Editing a minibinder against an IF rod domain-containing protein

The target was an IF rod domain-containing protein from Euteleosteomorpha, or possibly one domain of it: MLHKVTKDGLRDVVDIYQREFLGLRERLHSAEQENLKRSKELNLVLDEIKRAIAEKQALRDINRTWASLSGNTTRLEEGKTS

The starting binder had 93 residues: EEELRDALAEAARIARRAEKNIERLTRRAKRRIERLREEVEDDDDEDDDDERLEEAERLISRTLRKIDRQYRGAIEEIDRLYRAGLKAAKASV

The predicted pose of the binder on its target:
């Protein structure tokens, strides 16, 4: 008797909390858009590494060209005798 | 009723903690990748640059997988809390 009246009230409370739990779950499930944002952020920093490598290679190519024009006696530079 | 409310409060805490951890993982990865960039810029030797780039790429992949695990783990815990709270609420009636 009290059990049955509480059972109907329980169902209403369950419905409310089920909606709240689904809302939390949906918020977390939208992680795909969050992951795209985070992937973009990390790849922007990765592109900075790629740019640094490219700039360093360009400078090295310039230096190699100058060494070649200068007769290219580079023992001291190539013969790293660590 | 109280069981479901308690479970919802804990679930919200789990969600907030996962989001905070994800932000921390992202920030930490960015800082490590920036250090790899600095090493590329500071090192005259090009031989290690490809390895540094590959390390950065692996770090991004690992970080995104850790972030996915944070979301998935939080969702699973929230589902478990909901079901446990529902069962306890029904037993209390």
């Amino acid at each position: 008797m009290l059990h049955k009246v509480t059972k109907d009230g329980l169902r209403d409370v369950v419905d409310i909390y089920q909606r709240e739990f689904l809302g939390l779950r949906e918020r977390l499930h939208s992680a795909e858009q969050e992951n795209l944002k985070r992937s973009k952020e990390l790849n922007l920093v990765l592109d900075e590494i790629k740019r640094a490598i490219a700039e360093k290679q360009a400078l090295r190519d310039i230096n190699r060209t100058w060494a070649s024009l200068s007769g290219n006696t580079t023992r001291l530079e190539e013969g790293k005798t660590s | 009723e109280e069981e479901l409310r308690d479970a919802l409060a804990e679930a919200a805490r789990i969600a907030r903690r996962a989001e905070k951890n994800i932000e921390r993982l992202t920030r930490r990865a960015k800082r490590r990748i920036e250090r790899l960039r600095e090493e590329v810029e500071d090192d005259d030797d090009e031989d290690d640059d490809d390895e540094r780039l590959e390390e950065a790429e692996r770090l991004i992949s690992r970080t995104l997988r850790k972030i996915d695990r944070q979301y998935r783990g939080a969702i699973e815990e929230i589902d478990r809390l909901y079901r446990a709270g529902l069962k306890a609420a029904k037993a209390s009636v």

All structures and binding outcomes described here were predicted by a model rather than measured.

The first design made the edit T26M in the binder's first helix, where T26 only grazed target R38, E41 and L42. Its predicted effect was to strengthen binding. M26 rested against all three residues, probably because its longer, nonpolar side chain could reach the leucine and the carbon stems of the two charged residues. This design became the parent sequence, the basis for further edits.

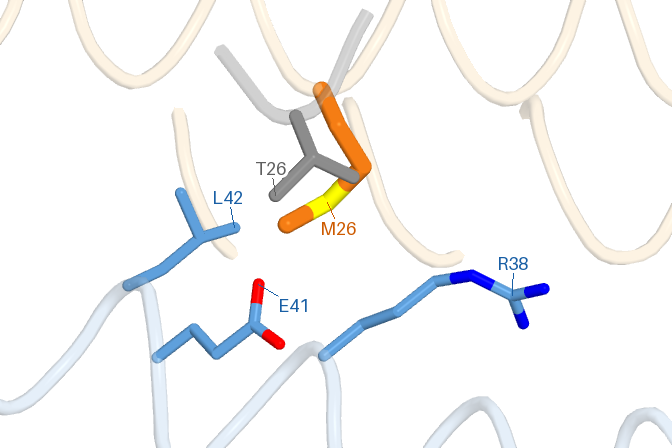
T26M beside target R38, E41 and L42, with the old side chain gray, the new one orange and target residues blue. Only one of the repeated predictions is pictured each time, with dashes for its possible hydrogen bonds; some don't hold up in repeat predictions, and the text doesn't count them.

L8Y+Y82E changed one residue in each binder helix. L8 had touched target Y17, E20 and F21, while Y82 lay against target Q18 and F21. With both edits, the binder was expected to bind more tightly, and they entered the parent sequence. Y8 kept the leucine's partners and added target L24. E82 gave up Q18, stayed on F21 and formed a salt bridge with target R25. Either the broader ring or the new charge pair could explain the gain.

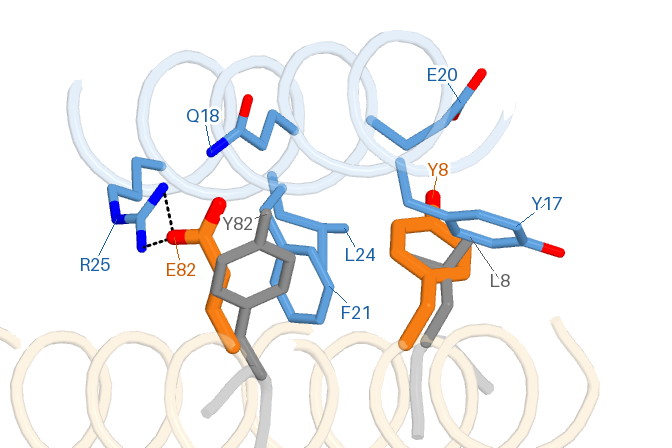
L8Y+Y82E with target Y17, Q18, E20, F21, L24 and R25.

Next came L4K+E19Y+R27A, all in the first helix. L4 sat against target V14 and Y17, E19 skimmed target R27, L28 and A31, and the binder's own R27 brushed target R38. Relative to the parent sequence, this was a poorer binder in the prediction, and it was dropped. Y19 settled onto its three neighbors and hydrogen-bonded to the target backbone, but A27 had no steady partner. K4 traded V14 for target V13, and binder Y8 lost target Y17. A charge on that largely nonpolar patch may have outweighed the added contacts.

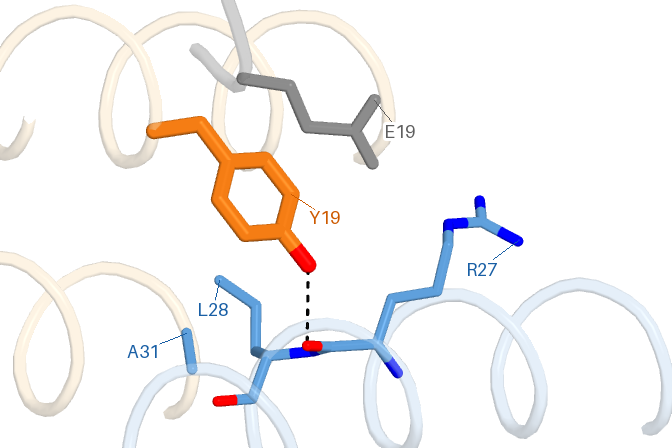
E19Y with target R27, L28 and A31.

L4Q+R37W again replaced the leucine on target V14 and Y17, along with an arginine that lay across target V45, E48 and I49 and formed a salt bridge with E48. The pair hurt predicted binding badly and was discarded. Q4 kept only Y17, which binder Y8 again lost. W37 touched target E48, I49 and A52, but its neutral ring could not replace the salt bridge. Weakening both ends of the first helix at once may explain the size of the loss.

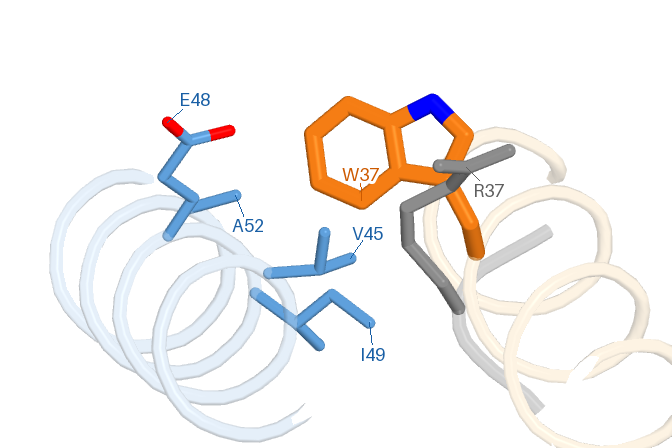
R37W with target V45, E48, I49 and A52.

In the second helix, L64D replaced a leucine resting on target S39. The edit was roughly neutral for computed binding and was not kept. D64 hydrogen-bonded to the same serine, so a polar interaction may have made up for the lost nonpolar contact.

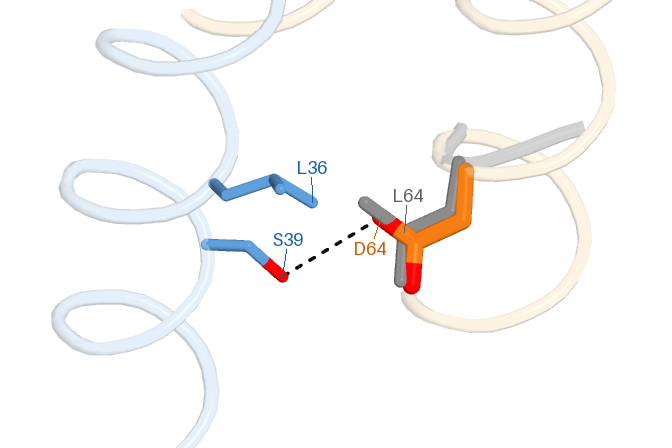
L64D with target L36 and S39.

The next design was E34R+Y71F+I78A. Binder E34 had only brushed target V45, Y71 had touched target L28, H29 and E32, and I78 had met target F21 and R25. The edits seemed to leave predicted affinity intact, and the parent sequence stayed. R34 leaned on V45 and formed a salt bridge with target E48, F71 contacted target A31, E32 and R38, and the small A78 hardly reached the target. Gains and losses may have cancelled, or each may have mattered little.

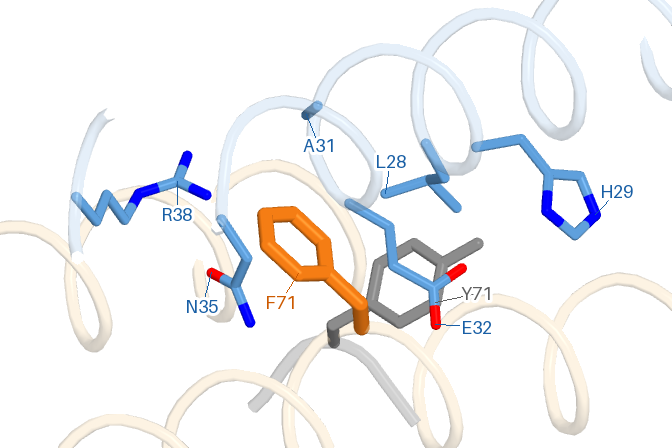
Y71F with target L28, H29, A31, E32, N35 and R38.

E46V+L86F altered a loop glutamate, which touched target K56 and paired with target R60, and a second-helix leucine on target V14. In the model, these edits left binding about as it was, and neither was retained. V46 touched K56 and R60 without a salt bridge, while F86 spread over target V14, Y17 and Q18. Binder D47 took over the bridge to R60, suggesting that this acidic loop could cover for a missing charge.

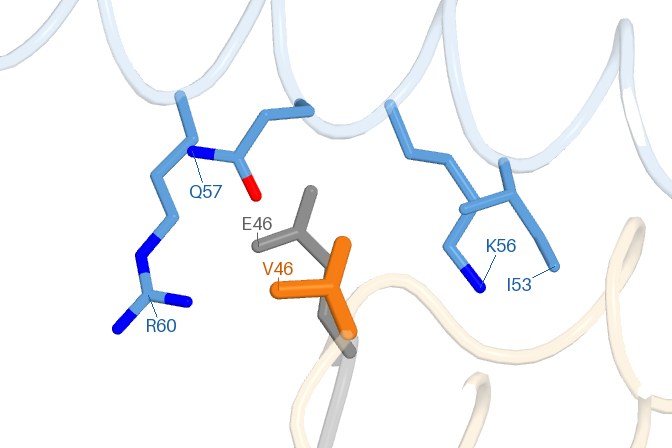
E46V with target I53, K56, Q57 and R60.

E41R reversed the charge of a first-helix glutamate that sat close to the similarly charged target E48. With this edit, the binder was expected to bind about as tightly as before, so E41 stayed. R41 did form a salt bridge with E48. Such pairs often yield little when water competes for the charges, which may have been the case here.

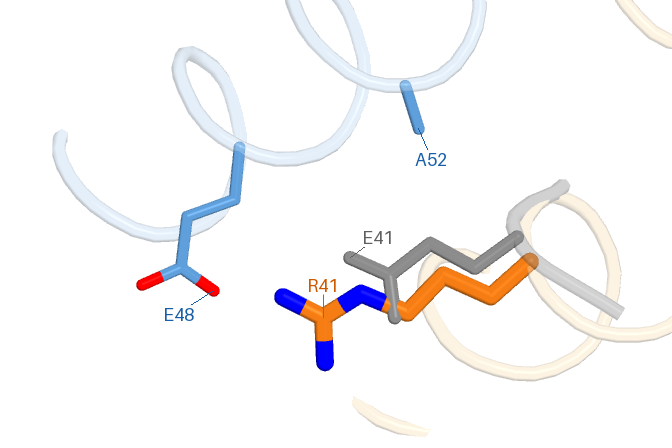
E41R with target E48 and A52.

R27Q removed the charge from a binder arginine that only just reached target R38. Relative to the parent sequence, the result was predicted to be an equivalent binder, and it was not adopted. Q27 made the same glancing contact, so this position probably contributed little.

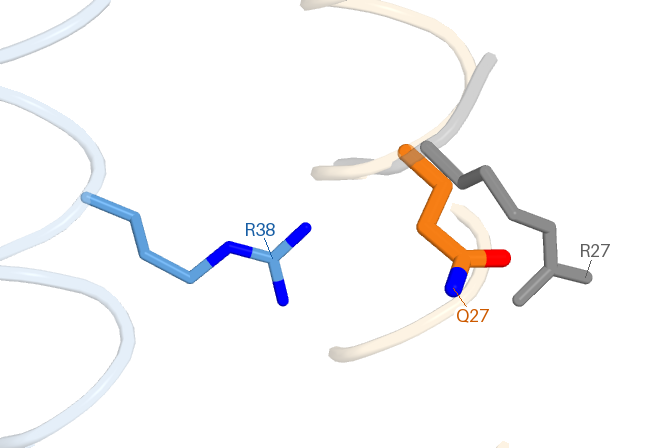
R27Q with target R38.

L36T put a smaller, more polar residue in place of a first-helix leucine that grazed target I49. It made no clear difference to modelled binding and was left behind. T36 made firmer contact with I49 while binder I33 lost target L46, perhaps an even exchange.

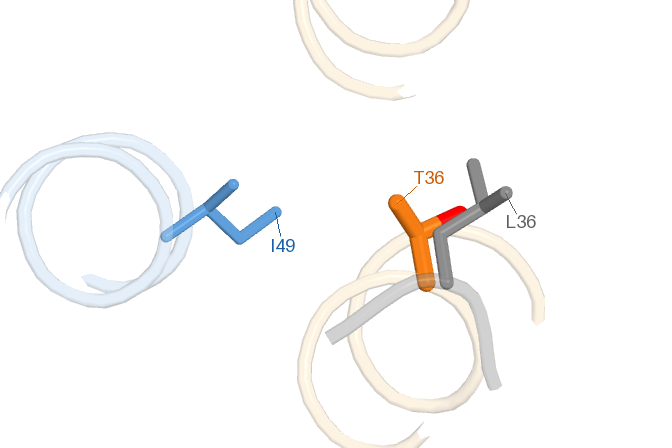
L36T with target I49.

E46D shortened the loop glutamate that lay against target K56 and formed a salt bridge with target R60. The edit was about neutral for predicted binding, and the parent sequence kept E46. D46 lost the K56 contact but held the bridge. As with valine earlier, the exact side chain here appeared to matter little.

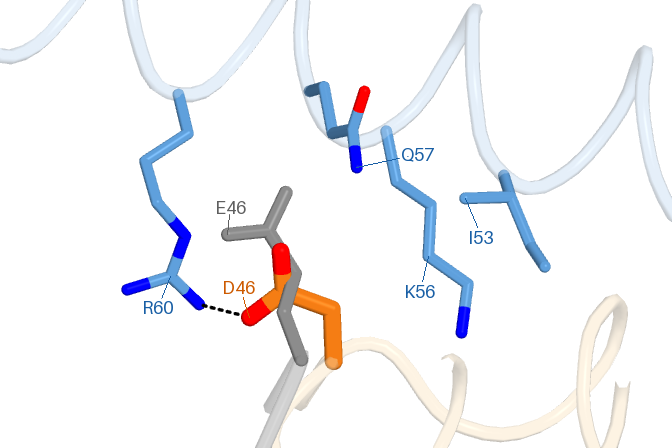
E46D with target I53, K56, Q57 and R60.

Y8L+E82R revisited two edited positions. Y8 covered target Y17, E20, F21 and L24, while E82 touched F21 and paired with target R25. The edits seemed to diminish predicted affinity and were rejected. L8 no longer reached L24, and R82 kept F21 but could not form a salt bridge with another arginine. Both interactions gained with L8Y+Y82E were gone, which supported their value without showing which mattered more.

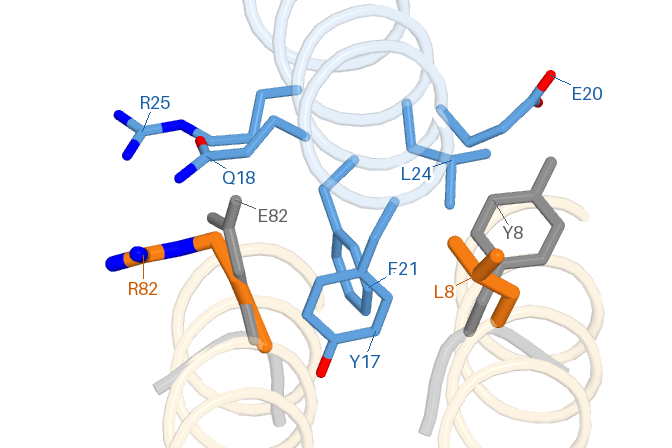
Y8L+E82R with target Y17, Q18, E20, F21, L24 and R25.

L4K+R16E changed the leucine on target V14 and Y17 and a first-helix arginine in faint contact with target R27. The computed effect was to weaken binding, so the parent sequence stood. E16 still hardly reached R27, despite their opposite charges. K4 held only Y17, and binder Y8 lost its contact with that ring. The same pattern had accompanied both earlier replacements of L4, making it the likelier cause, although L4 was never edited alone.

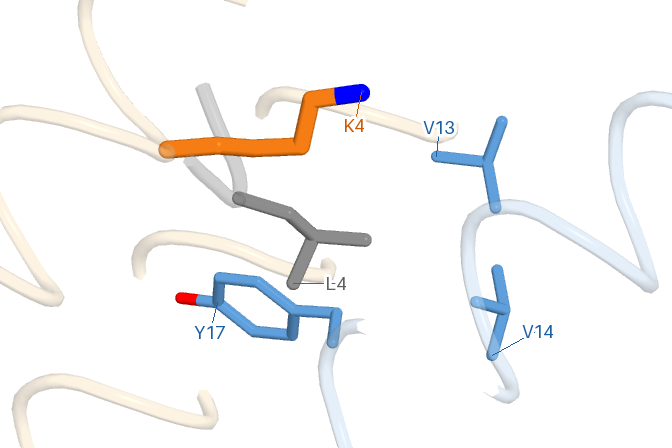
L4K with target V13, V14 and Y17.

E1N+E3Y+Y71L combined two edits at the binder's N terminus with one in the second helix. E1 had skimmed target V13 and Y17, E3 had no steady partner, and Y71 lay on target L28, H29 and E32. With these edits, the binder was expected to bind more tightly, and it became the parent sequence. N1 only brushed target L10 and V13, and Y3 made no lasting contact. L71 kept L28 and E32 and exchanged H29 for target A31. A leucine may have fitted the nonpolar surface of L28 and A31 better than a bulky ring, but no design isolated it. Binder I22, M26 and I33 also shifted partners, though they had done so in designs that fared worse too.

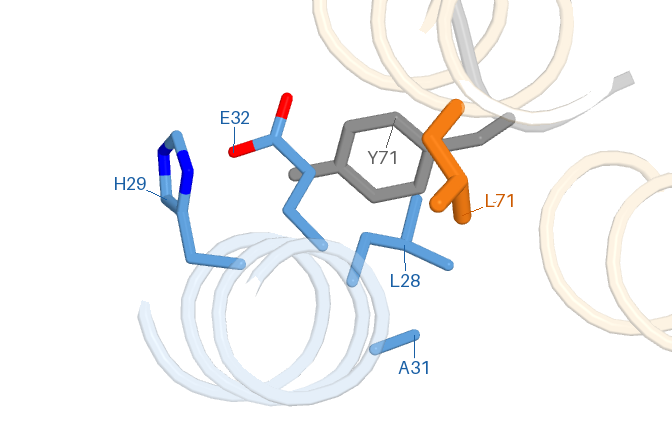
Y71L with target L28, H29, A31 and E32.

D49A+A56V+I78L fell entirely in the second helix. D49 touched target I53 and formed a salt bridge with target K56, A56 grazed target L46 and I49, and I78 rested on target F21. Relative to the parent sequence, this was predicted to be a far poorer binder, and it was set aside. A49 kept I53 but lost the bridge, V56 pressed against L46, and L78 left F21 for target L24, R25 and L28. Binder M26, I33 and R37 lost contacts as well. The missing charge or the altered side-chain shapes may have unseated the helices. Since alanine at position 78 had been tolerated alongside other edits, losing its F21 contact was probably not the whole explanation.

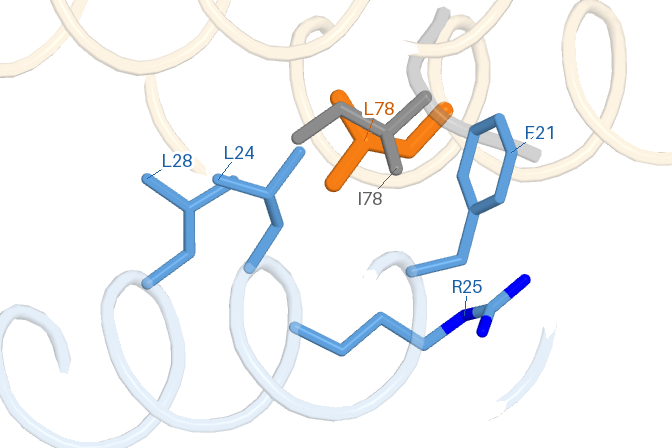
I78L with target F21, L24, R25 and L28.

A11M+V40P+L71F changed three widely spaced binder residues. A11 sat against target F21, V40 touched target A52 and I53 and made a backbone hydrogen bond to target K56, and L71 met target L28, A31 and E32. These edits hurt predicted binding severely and were not kept. The model could not place the binder reliably, so there were no contacts to explain the loss. Proline may have distorted the end of the first helix, or methionine may have crowded F21. F71 had appeared in a neutral design, making it a less likely sole cause.

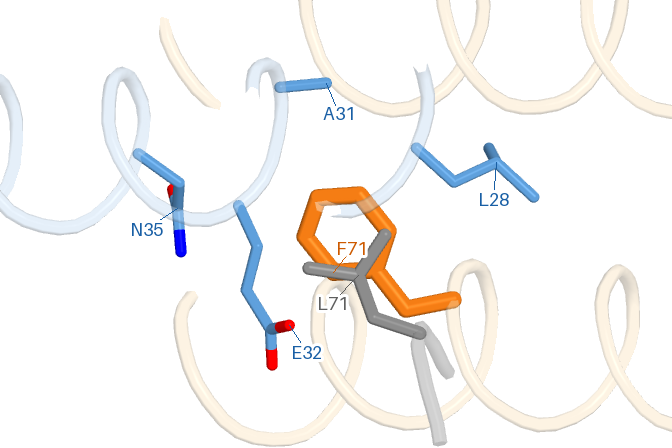
L71F with target L28, A31, E32 and N35.

The best design overall carried E1N+E3Y+L8Y+T26M+Y71L+Y82E. It was predicted to bind far better than the starting binder, with a confidently modelled interface.

Its sequence was: NEYLRDAYAEAARIARRAEKNIERLMRRAKRRIERLREEVEDDDDEDDDDERLEEAERLISRTLRKIDRQLRGAIEEIDRLERAGLKAAKASV

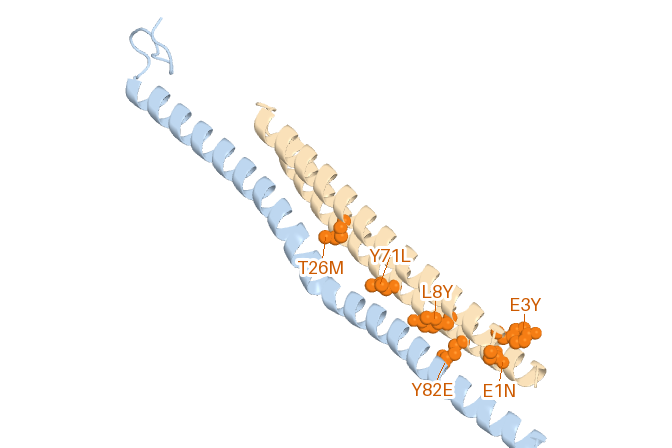
The final complex, with the target pale blue, the binder pale orange and side chains that differ from the start as orange spheres.

Taken together, the predictions favored two binder helices laying mostly nonpolar side chains along the target's long helix. At one end, they favored leucine at binder position 4 against target V14 and Y17, and tyrosine at 8 reaching from Y17 to L24, together with glutamate at 82 beside target R25. In the middle, they favored methionine at 26 against target R38, E41 and L42, the only gain traced to a single edit, and probably leucine at 71 against target L28 and A31. Farther along, binder I33, R37, V40, L53 and I60 covered the target from L42 to I53, while the acidic binder residues E46 and D49 paired with target R60 and K56, respectively.

The predictions disfavored designs with a polar or charged residue at binder position 4, or with leucine at 8 and arginine at 82 together. Tryptophan at 37, loss of the acid at 49, bulk at 11 and proline at 40 each appeared in a design with a large predicted loss, though always alongside other edits. Adding a salt bridge to target E48 or a hydrogen bond to target S39 brought no clear predicted gain.